# Minibinder design review: tubulin-specific chaperone D

The target is tubulin-specific chaperone D from Cactaceae.

Target sequence: MQSHAAAFCAGVLDSIKVELKGSKDFSKLYSGIAILGFIASISEPVNTEAFAHLLSFLGHRYPKIRKASAEQVYLVLLQNGNLVSEDKMEKALEIISETCWEGGIEEAKQQRLQLYEIAGLDPGPILKSTSTIPSRDGDRKQAVSDENASYAALVESTGF

Starting binder: QDEAVEFLEAFLEAAADYAAGGISAEEVLERFEDMLESAEDSGEKSTVRLLYKPAEKYLEKQDQ

Here is the predicted structure of the unmutated complex.
Amino acid sequence: MQSHAAAFCAGVLDSIKVELKGSKDFSKLYSGIAILGFIASISEPVNTEAFAHLLSFLGHRYPKIRKASAEQVYLVLLQNGNLVSEDKMEKALEIISETCWEGGIEEAKQQRLQLYEIAGLDPGPILKSTSTIPSRDGDRKQAVSDENASYAALVESTGF
Amino acid sequence: QDEAVEFLEAFLEAAADYAAGGISAEEVLERFEDMLESAEDSGEKSTVRLLYKPAEKYLEKQDQ
Repeated sequence: MQSHAAAFCAGVLDSIKVELKGSKDFSKLYSGIAILGFIASISEPVNTEAFAHLLSFLGHRYPKIRKASAEQVYLVLLQNGNLVSEDKMEKALEIISETCWEGGIEEAKQQRLQLYEIAGLDPGPILKSTSTIPSRDGDRKQAVSDENASYAALVESTGF
Repeated sequence: QDEAVEFLEAFLEAAADYAAGGISAEEVLERFEDMLESAEDSGEKSTVRLLYKPAEKYLEKQDQ
């Protein structure tokens, strides 16, 4: 049953990414998070793709969306033990439960990167495809690391 | 959001029926339209709409 639906779910995932990109509609964003969590809880390979996109919302510009994503990620990890290795599961759940996802966006983005690493996923393609504005992480690490305090502190939290 | 899980389960069942050749693309969309009409609040409607539009595009692509 699940294998017959895999191509359908993959097609739906592609369209959902377009619908959520840049959306300011919280009902749509919450619904998208629920859909991604549900698909992430079923079978490969669509579950891995859905999970990677769900993780991207942990650094969303809206604090409540970061929290909603974190709650869904926690449930998905409990329901699908294959998304992260057994020896890393405790750390993943600790990061999810102990991070204040409605707090500072830079801390949320840092913890999100750790979760991508724990899950063995490359965040680059996923974060680029879900971004609504140019990513400053993509500008250059040199510039950010050298002078990050002055520019990063002045830029509003717009999702990056 | 408990109702959202019910809609997602119905979505998966419709997708499986379509893939097995048990229903047509039109019947899949009819099931989604019925779910949209039965949705009780704006959150449930948003969930069904979020599934309906991508499913419609996916099914159209299969015809081409």

All structures and binding effects described here are computed predictions, not measurements.

## Round 1: P54->A

Binder P54, in helix 3, rests against target V12 and S15. Changing it to alanine is predicted to be helpful, and this design becomes the parent. A54 keeps those contacts and adds target I16, while binder Y18 reaches target F8 and binder S46 hydrogen-bonds to target S27 and S31. Removing the proline probably lets the helix sit more regularly.

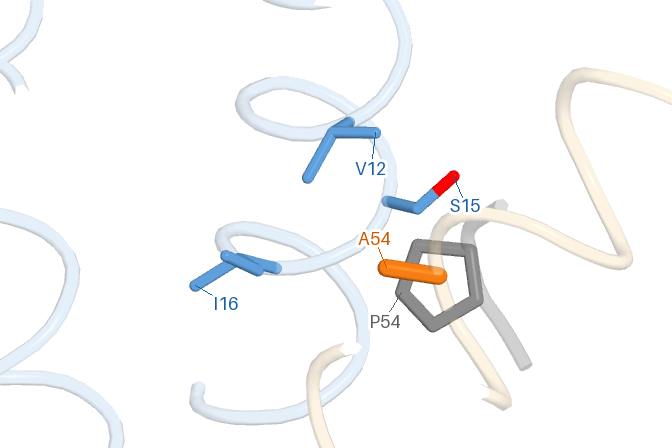
P54->A beside target V12, S15 and I16, with the old side chain gray, the new one orange and target residues blue. Only one of the repeated predictions is pictured each time, with dashes for its possible hydrogen bonds; some don't hold up in repeat predictions, and the text doesn't count them.

## Round 2: K53->Y and L59->K

In helix 3, binder K53 forms a salt bridge with target E19, and binder L59 touches target F8. Predicted affinity falls sharply, and the parent stays. The variant has no reliable pose; losing the bridge or putting a charge beside an aromatic ring could each contribute.

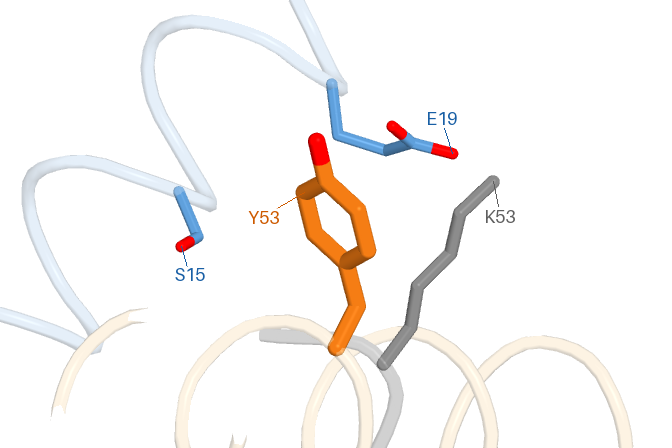
K53->Y with target S15 and E19.

## Round 3: L8->F, T47->S and Y58->L

Binder L8, in helix 1, meets target F38. In binder helix 3, T47 hydrogen-bonds to target S31 and touches I35, while Y58 covers target F8 and G11. The combination is predicted to be harmful and is dropped. Its placement is too uncertain to single out a cause.

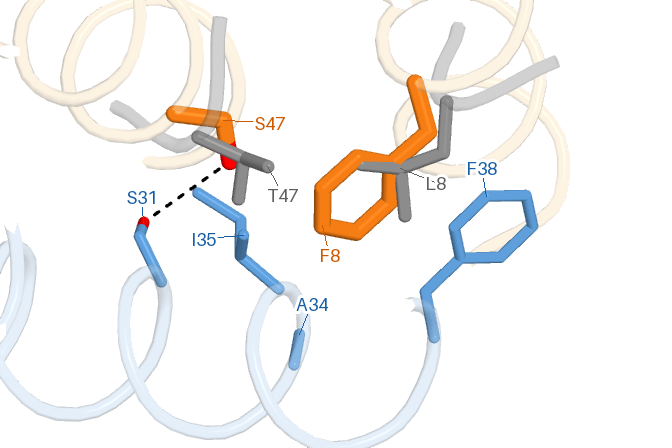
L8->F and T47->S with target S31, A34, I35 and F38.

## Round 4: L12->E

Binder L12, in helix 1, lies against target F38. With glutamate here, predicted affinity falls, so leucine stays. E12 only grazes target F38, I42 and S43. Although contacts form elsewhere, a carboxylate probably suits this largely nonpolar patch poorly.

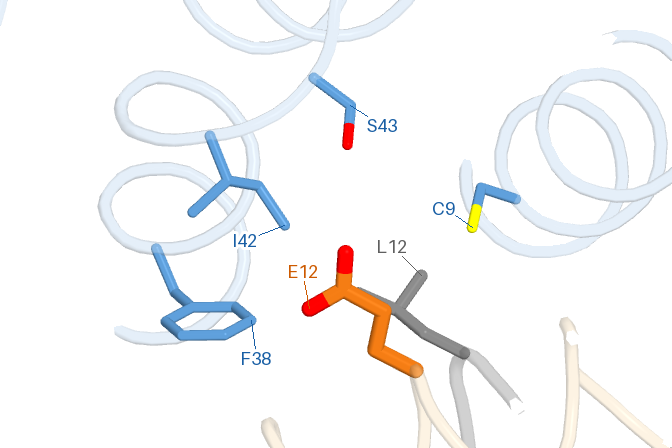
L12->E with target C9, F38, I42 and S43.

## Round 5: A16->L, Y18->S and L51->Y

Binder A16 brushes target A5, binder Y18 leans on target F8, and binder L51 meets target I35. Together the mutations are predicted to be very harmful, and none is kept. No dependable pose emerges. Lost aromatic packing and crowding by the larger residues are both plausible causes.

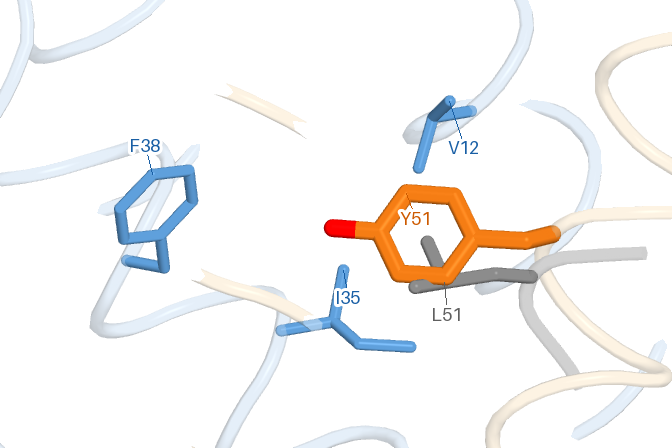
L51->Y with target V12, I35 and F38.

## Round 6: A20->R and L50->I

Binder A20 skims target M1, while binder L50, in helix 3, nestles among target E19, K28, S31 and I35. Predicted affinity falls, and the parent stands. R20 finds no lasting partner. I50 gains a backbone hydrogen bond to target S15 but leaves K28 and S31, and binder S46 loses its bonds to target S27. Isoleucine may fit less well, though its effect is not isolated.

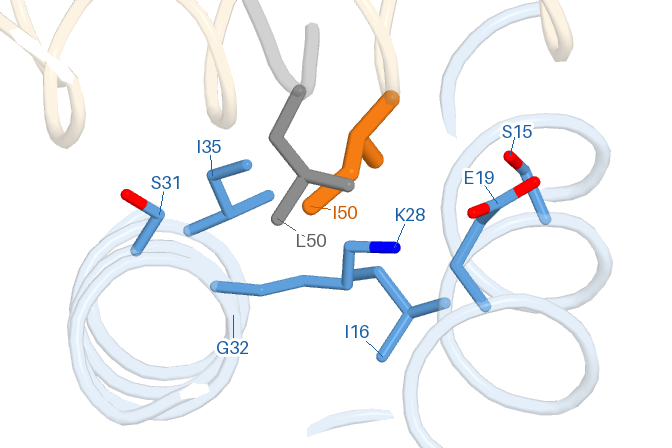
L50->I with target S15, I16, E19, K28, S31, G32 and I35.

## Round 7: F11->I

Binder F11, in helix 1, packs against target F8 and V12. This single mutation is predicted to be harmful and is discarded. The complex cannot be modelled with confidence, but isoleucine plausibly lacks the ring's reach and flat surface.

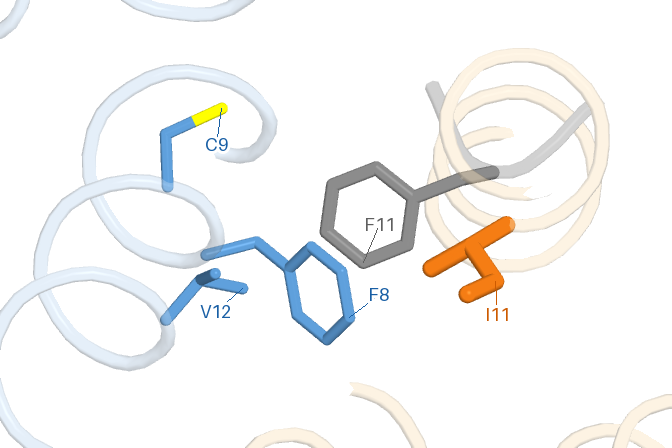
F11->I with target F8, C9 and V12.

## Round 8: L8->I, L50->N and K53->L

Binder L8 touches target F38, binder L50 sits between target E19 and I35, and binder K53 pairs with target E19. Predicted affinity falls steeply, leaving the parent in place. There is no trustworthy pose to inspect, though a polar asparagine in leucine's packing site is a reasonable suspect.

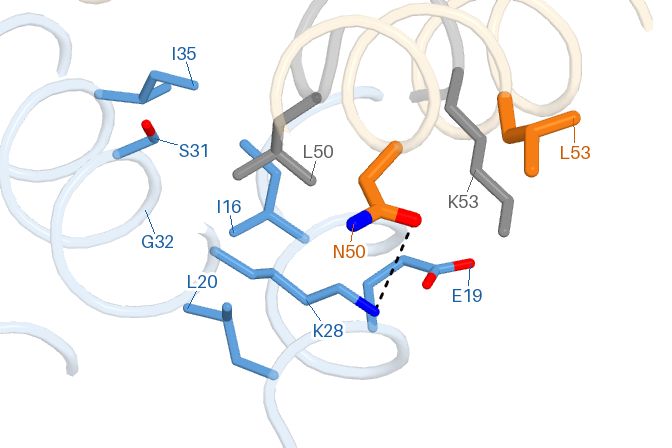
L50->N and K53->L with target I16, E19, L20, K28, S31, G32 and I35.

## Round 9: L8->F and A19->M

In helix 1, binder L8 contacts target F38 and binder A19 contacts target H4. Predicted affinity rises, and both mutations enter the parent. Binder F8 stays on target F38, M19 spans target H4 and F8, and binder L50 adds target I16. Either larger side chain may improve packing. L8->F also appears in round 3, so that loss probably involves its companions.

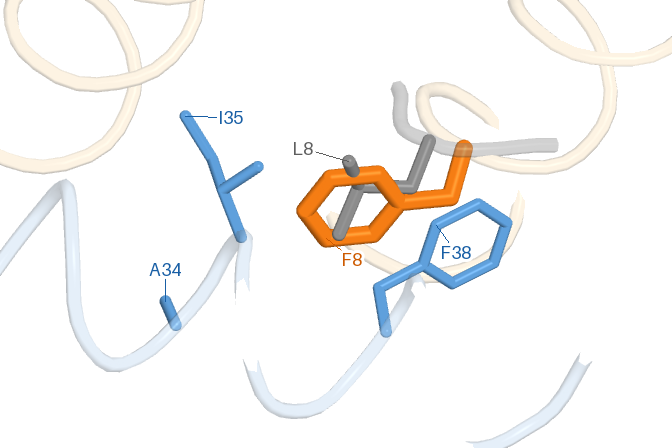
L8->F with target A34, I35 and F38.

## Round 10: D41->T, A55->G and Y58->F

Binder D41, in a loop, has no stable target contact. Binder A55 and Y58 both touch target F8, and Y58 also meets target G11. The set is predicted to be harmful and is not kept. G55 scarcely reaches target F8, F58 lies on target A7 and F8, and the binder shifts, taking its Y18 off target F8. Glycine may weaken both the packing and the helix.

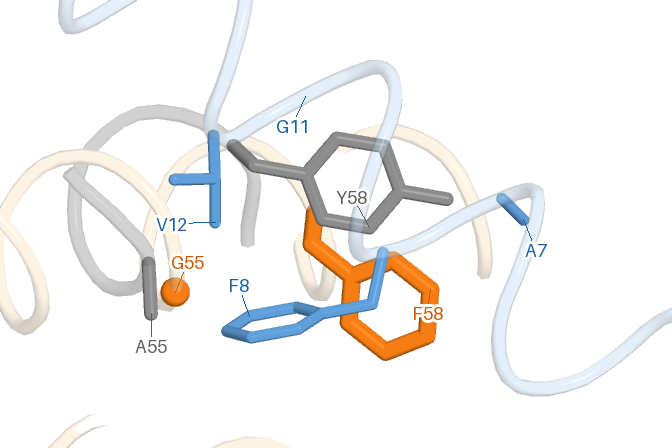
Y58->F and A55->G with target A7, F8, G11 and V12.

## Round 11: L12->Q

In this parent, binder L12 rests on target I42. Predicted affinity falls with glutamine, so leucine remains. Q12 packs against target F38 instead. Alongside round 4, this suggests that polarity is unwelcome here even without a charge.

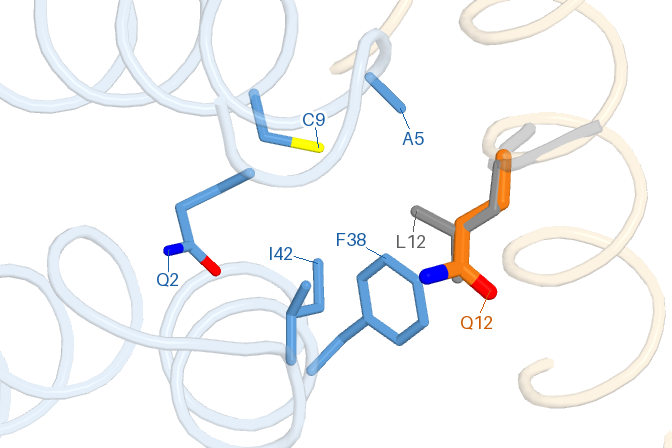
L12->Q with target Q2, A5, C9, F38 and I42.

## Round 12: E3->L and A15->V

In helix 1, binder E3 makes no persistent contact, while binder A15 sits against target A5 and F8. The pair is predicted to be strongly harmful and is dropped. L3 remains unengaged, V15 keeps only target F8, and the binder moves, with its F11 leaving target V12. Branched valine may be too bulky for this close approach.

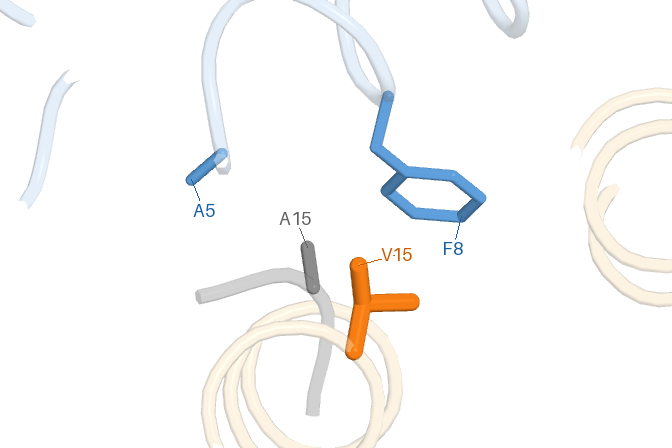
A15->V with target A5 and F8.

## Round 13: F11->W and L50->T

Binder F11 touches target F8, C9 and V12; binder L50 touches target I16, E19, K28, S31 and I35. A large fall in predicted affinity leaves the parent unchanged. W11 retains the ring's partners, but T50 holds only target I35, and binder K53 loses its salt bridge. The contacts point toward threonine being too short, without clearing tryptophan.

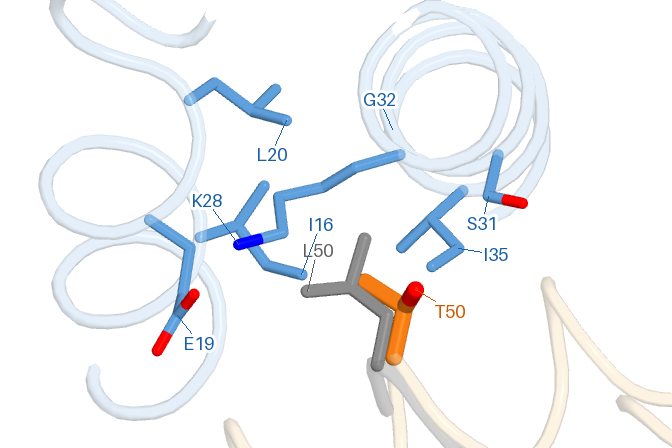
L50->T with target I16, E19, L20, K28, S31, G32 and I35.

## Round 14: E9->S and Y58->N

Binder E9 has no regular partner in this parent, and binder Y58 covers target F8 and G11. Predicted affinity falls, and neither mutation is kept. S9 stays free, while N58 keeps tyrosine's partners and hydrogen-bonds to the backbone of target F8. Binder L12 leaves target I42. The new bond may not repay the lost aromatic surface.

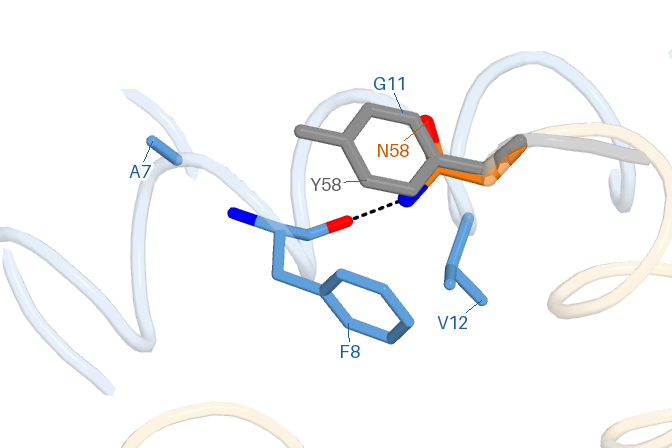
Y58->N with target A7, F8, G11 and V12.

## Round 15: Q1->S and F7->Y

Neither Q1, at the binder's N terminus, nor F7, in its first helix, consistently touches the target. The pair is predicted to be helpful and joins the parent. The new residues also stay off the interface. Binder A16 now meets target M1, but the contacts do not clearly explain the gain.

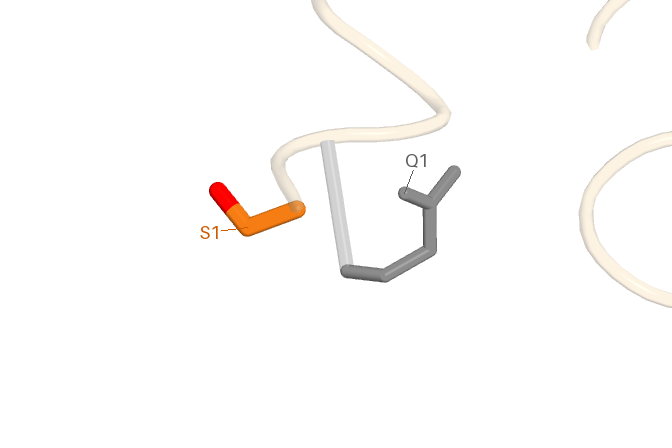
Q1->S, with the old binder laid onto the new pose and no target residue near enough to draw.

## Round 16: V5->A, T47->I and K53->L

Binder V5 grazes target F38, binder T47 hydrogen-bonds to target S31 and touches I35, and binder K53 bridges to target E19 near the like-charged target K28. Predicted affinity rises, giving a new parent. Binder A5 settles on target F38, I47 packs against target S31, A34 and I35, and L53 still touches target E19. Added nonpolar packing and relief of repulsion may outweigh the lost polar bonds, though no mutation can be credited alone.

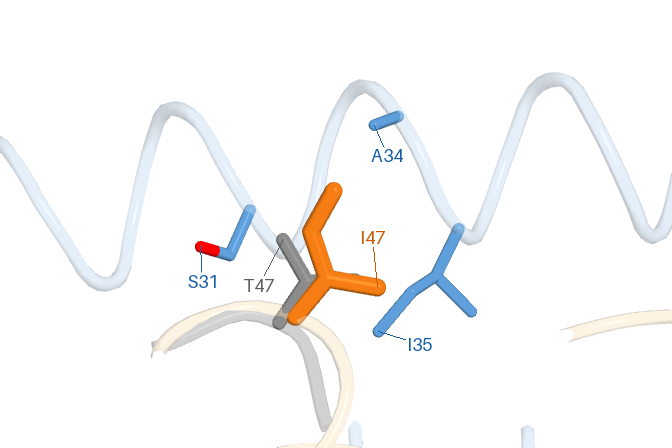
T47->I with target S31, A34 and I35.

## Round 17: L12->T and L50->I

Binder L12 now only brushes target A5, C9 and I42, while binder L50 contacts target E19, K28, S31 and I35. These mutations are predicted to be very harmful, and the parent holds. T12 disengages, I50 retains only target I35, and binder I47 leaves target A34. As in round 6, branching near the backbone may fit position 50 poorly, though T12 could share the blame.

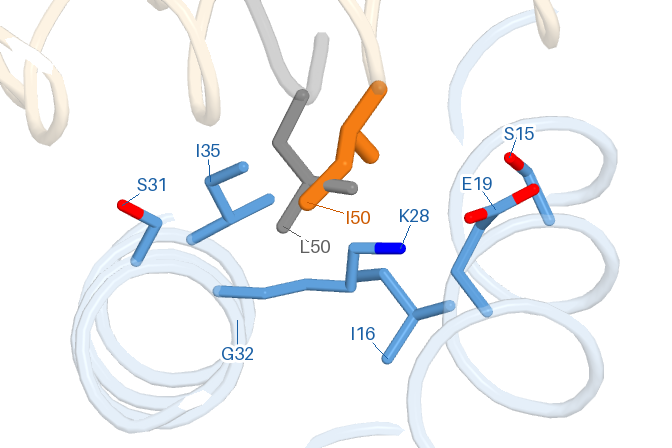
L50->I with target S15, I16, E19, K28, S31, G32 and I35.

## Round 18: E6->K and F11->V

Binder E6 has no lasting target contact, and binder F11 lies on target F8 and V12. Predicted affinity falls, so the pair is dropped. Neither new residue engages the target, and binder A4 and A5 come off target F38. Valine is probably too short, consistent with round 7.

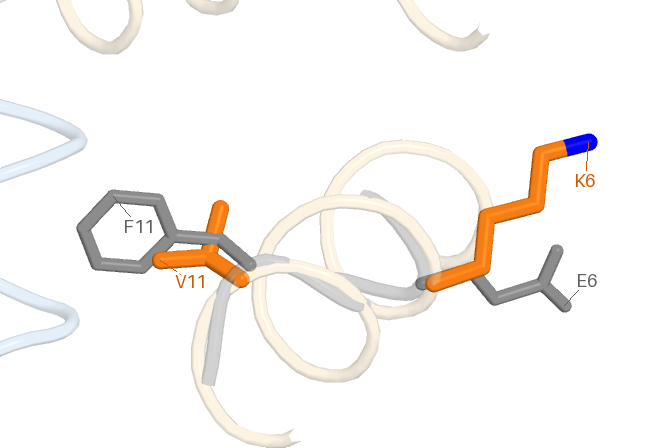
F11->V and E6->K, with the old binder laid onto the new pose and no target residue near enough to draw.

## Round 19: F11->Y and S46->T

Binder F11 contacts target F8 and V12, while binder S46, in helix 3, hydrogen-bonds to target S27 and S31. Predicted affinity falls sharply, and the parent is retained. Y11 adds target C9 and F38, but T46 merely touches target S27, and binder A4 and A5 lose target F38. The missing hydrogen bonds, a hydroxyl in a nonpolar site, or both may be responsible.

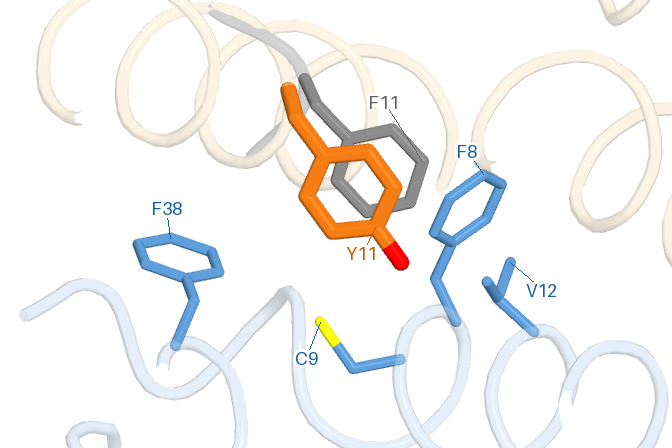
F11->Y with target F8, C9, V12 and F38.

## The best design and what the predictions favor

The best design comes from round 16 and carries Q1->S, V5->A, F7->Y, L8->F, A19->M, T47->I, K53->L and P54->A. Its interface is confidently modelled, and its predicted affinity is far above that of the starting binder.

Final binder: SDEAAEYFEAFLEAAADYMAGGISAEEVLERFEDMLESAEDSGEKSIVRLLYLAAEKYLEKQDQ

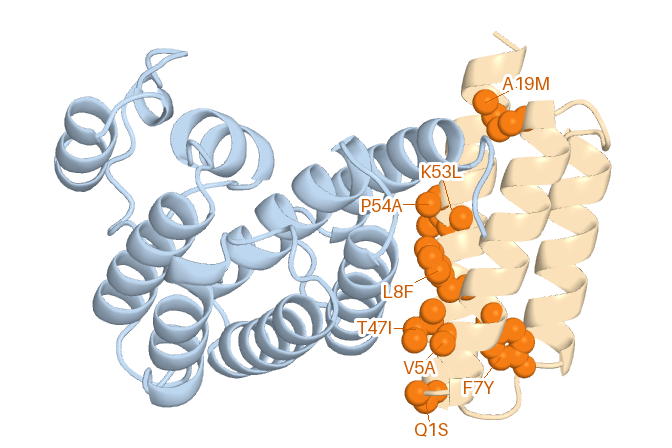
The final complex, with the target pale blue, the binder pale orange and side chains that differ from the start as orange spheres.

The predictions favor a mostly nonpolar face on binder helices 1 and 3. Target F8 is surrounded by binder F11, A15, Y18, M19, A55, Y58 and L59. Target F38 meets binder A4, A5 and F8, and target I35 meets binder I47, L50 and L51. Binder S46 supplies hydrogen bonds to target S27 and S31, whereas the salt bridge to target E19 appears dispensable in the final context.

Single mutations in the binder support alanine over proline at 54, phenylalanine over isoleucine at 11, and leucine over polar residues at 12. Combined mutations suggest, less firmly, keeping leucine at 50, alanine at 15 and 55, serine at 46 and tyrosine at 58. The predictions most consistently disfavor replacing binder F11, L12, L50 or Y58: every variant that does so fares worse than its parent, even with a closely related side chain.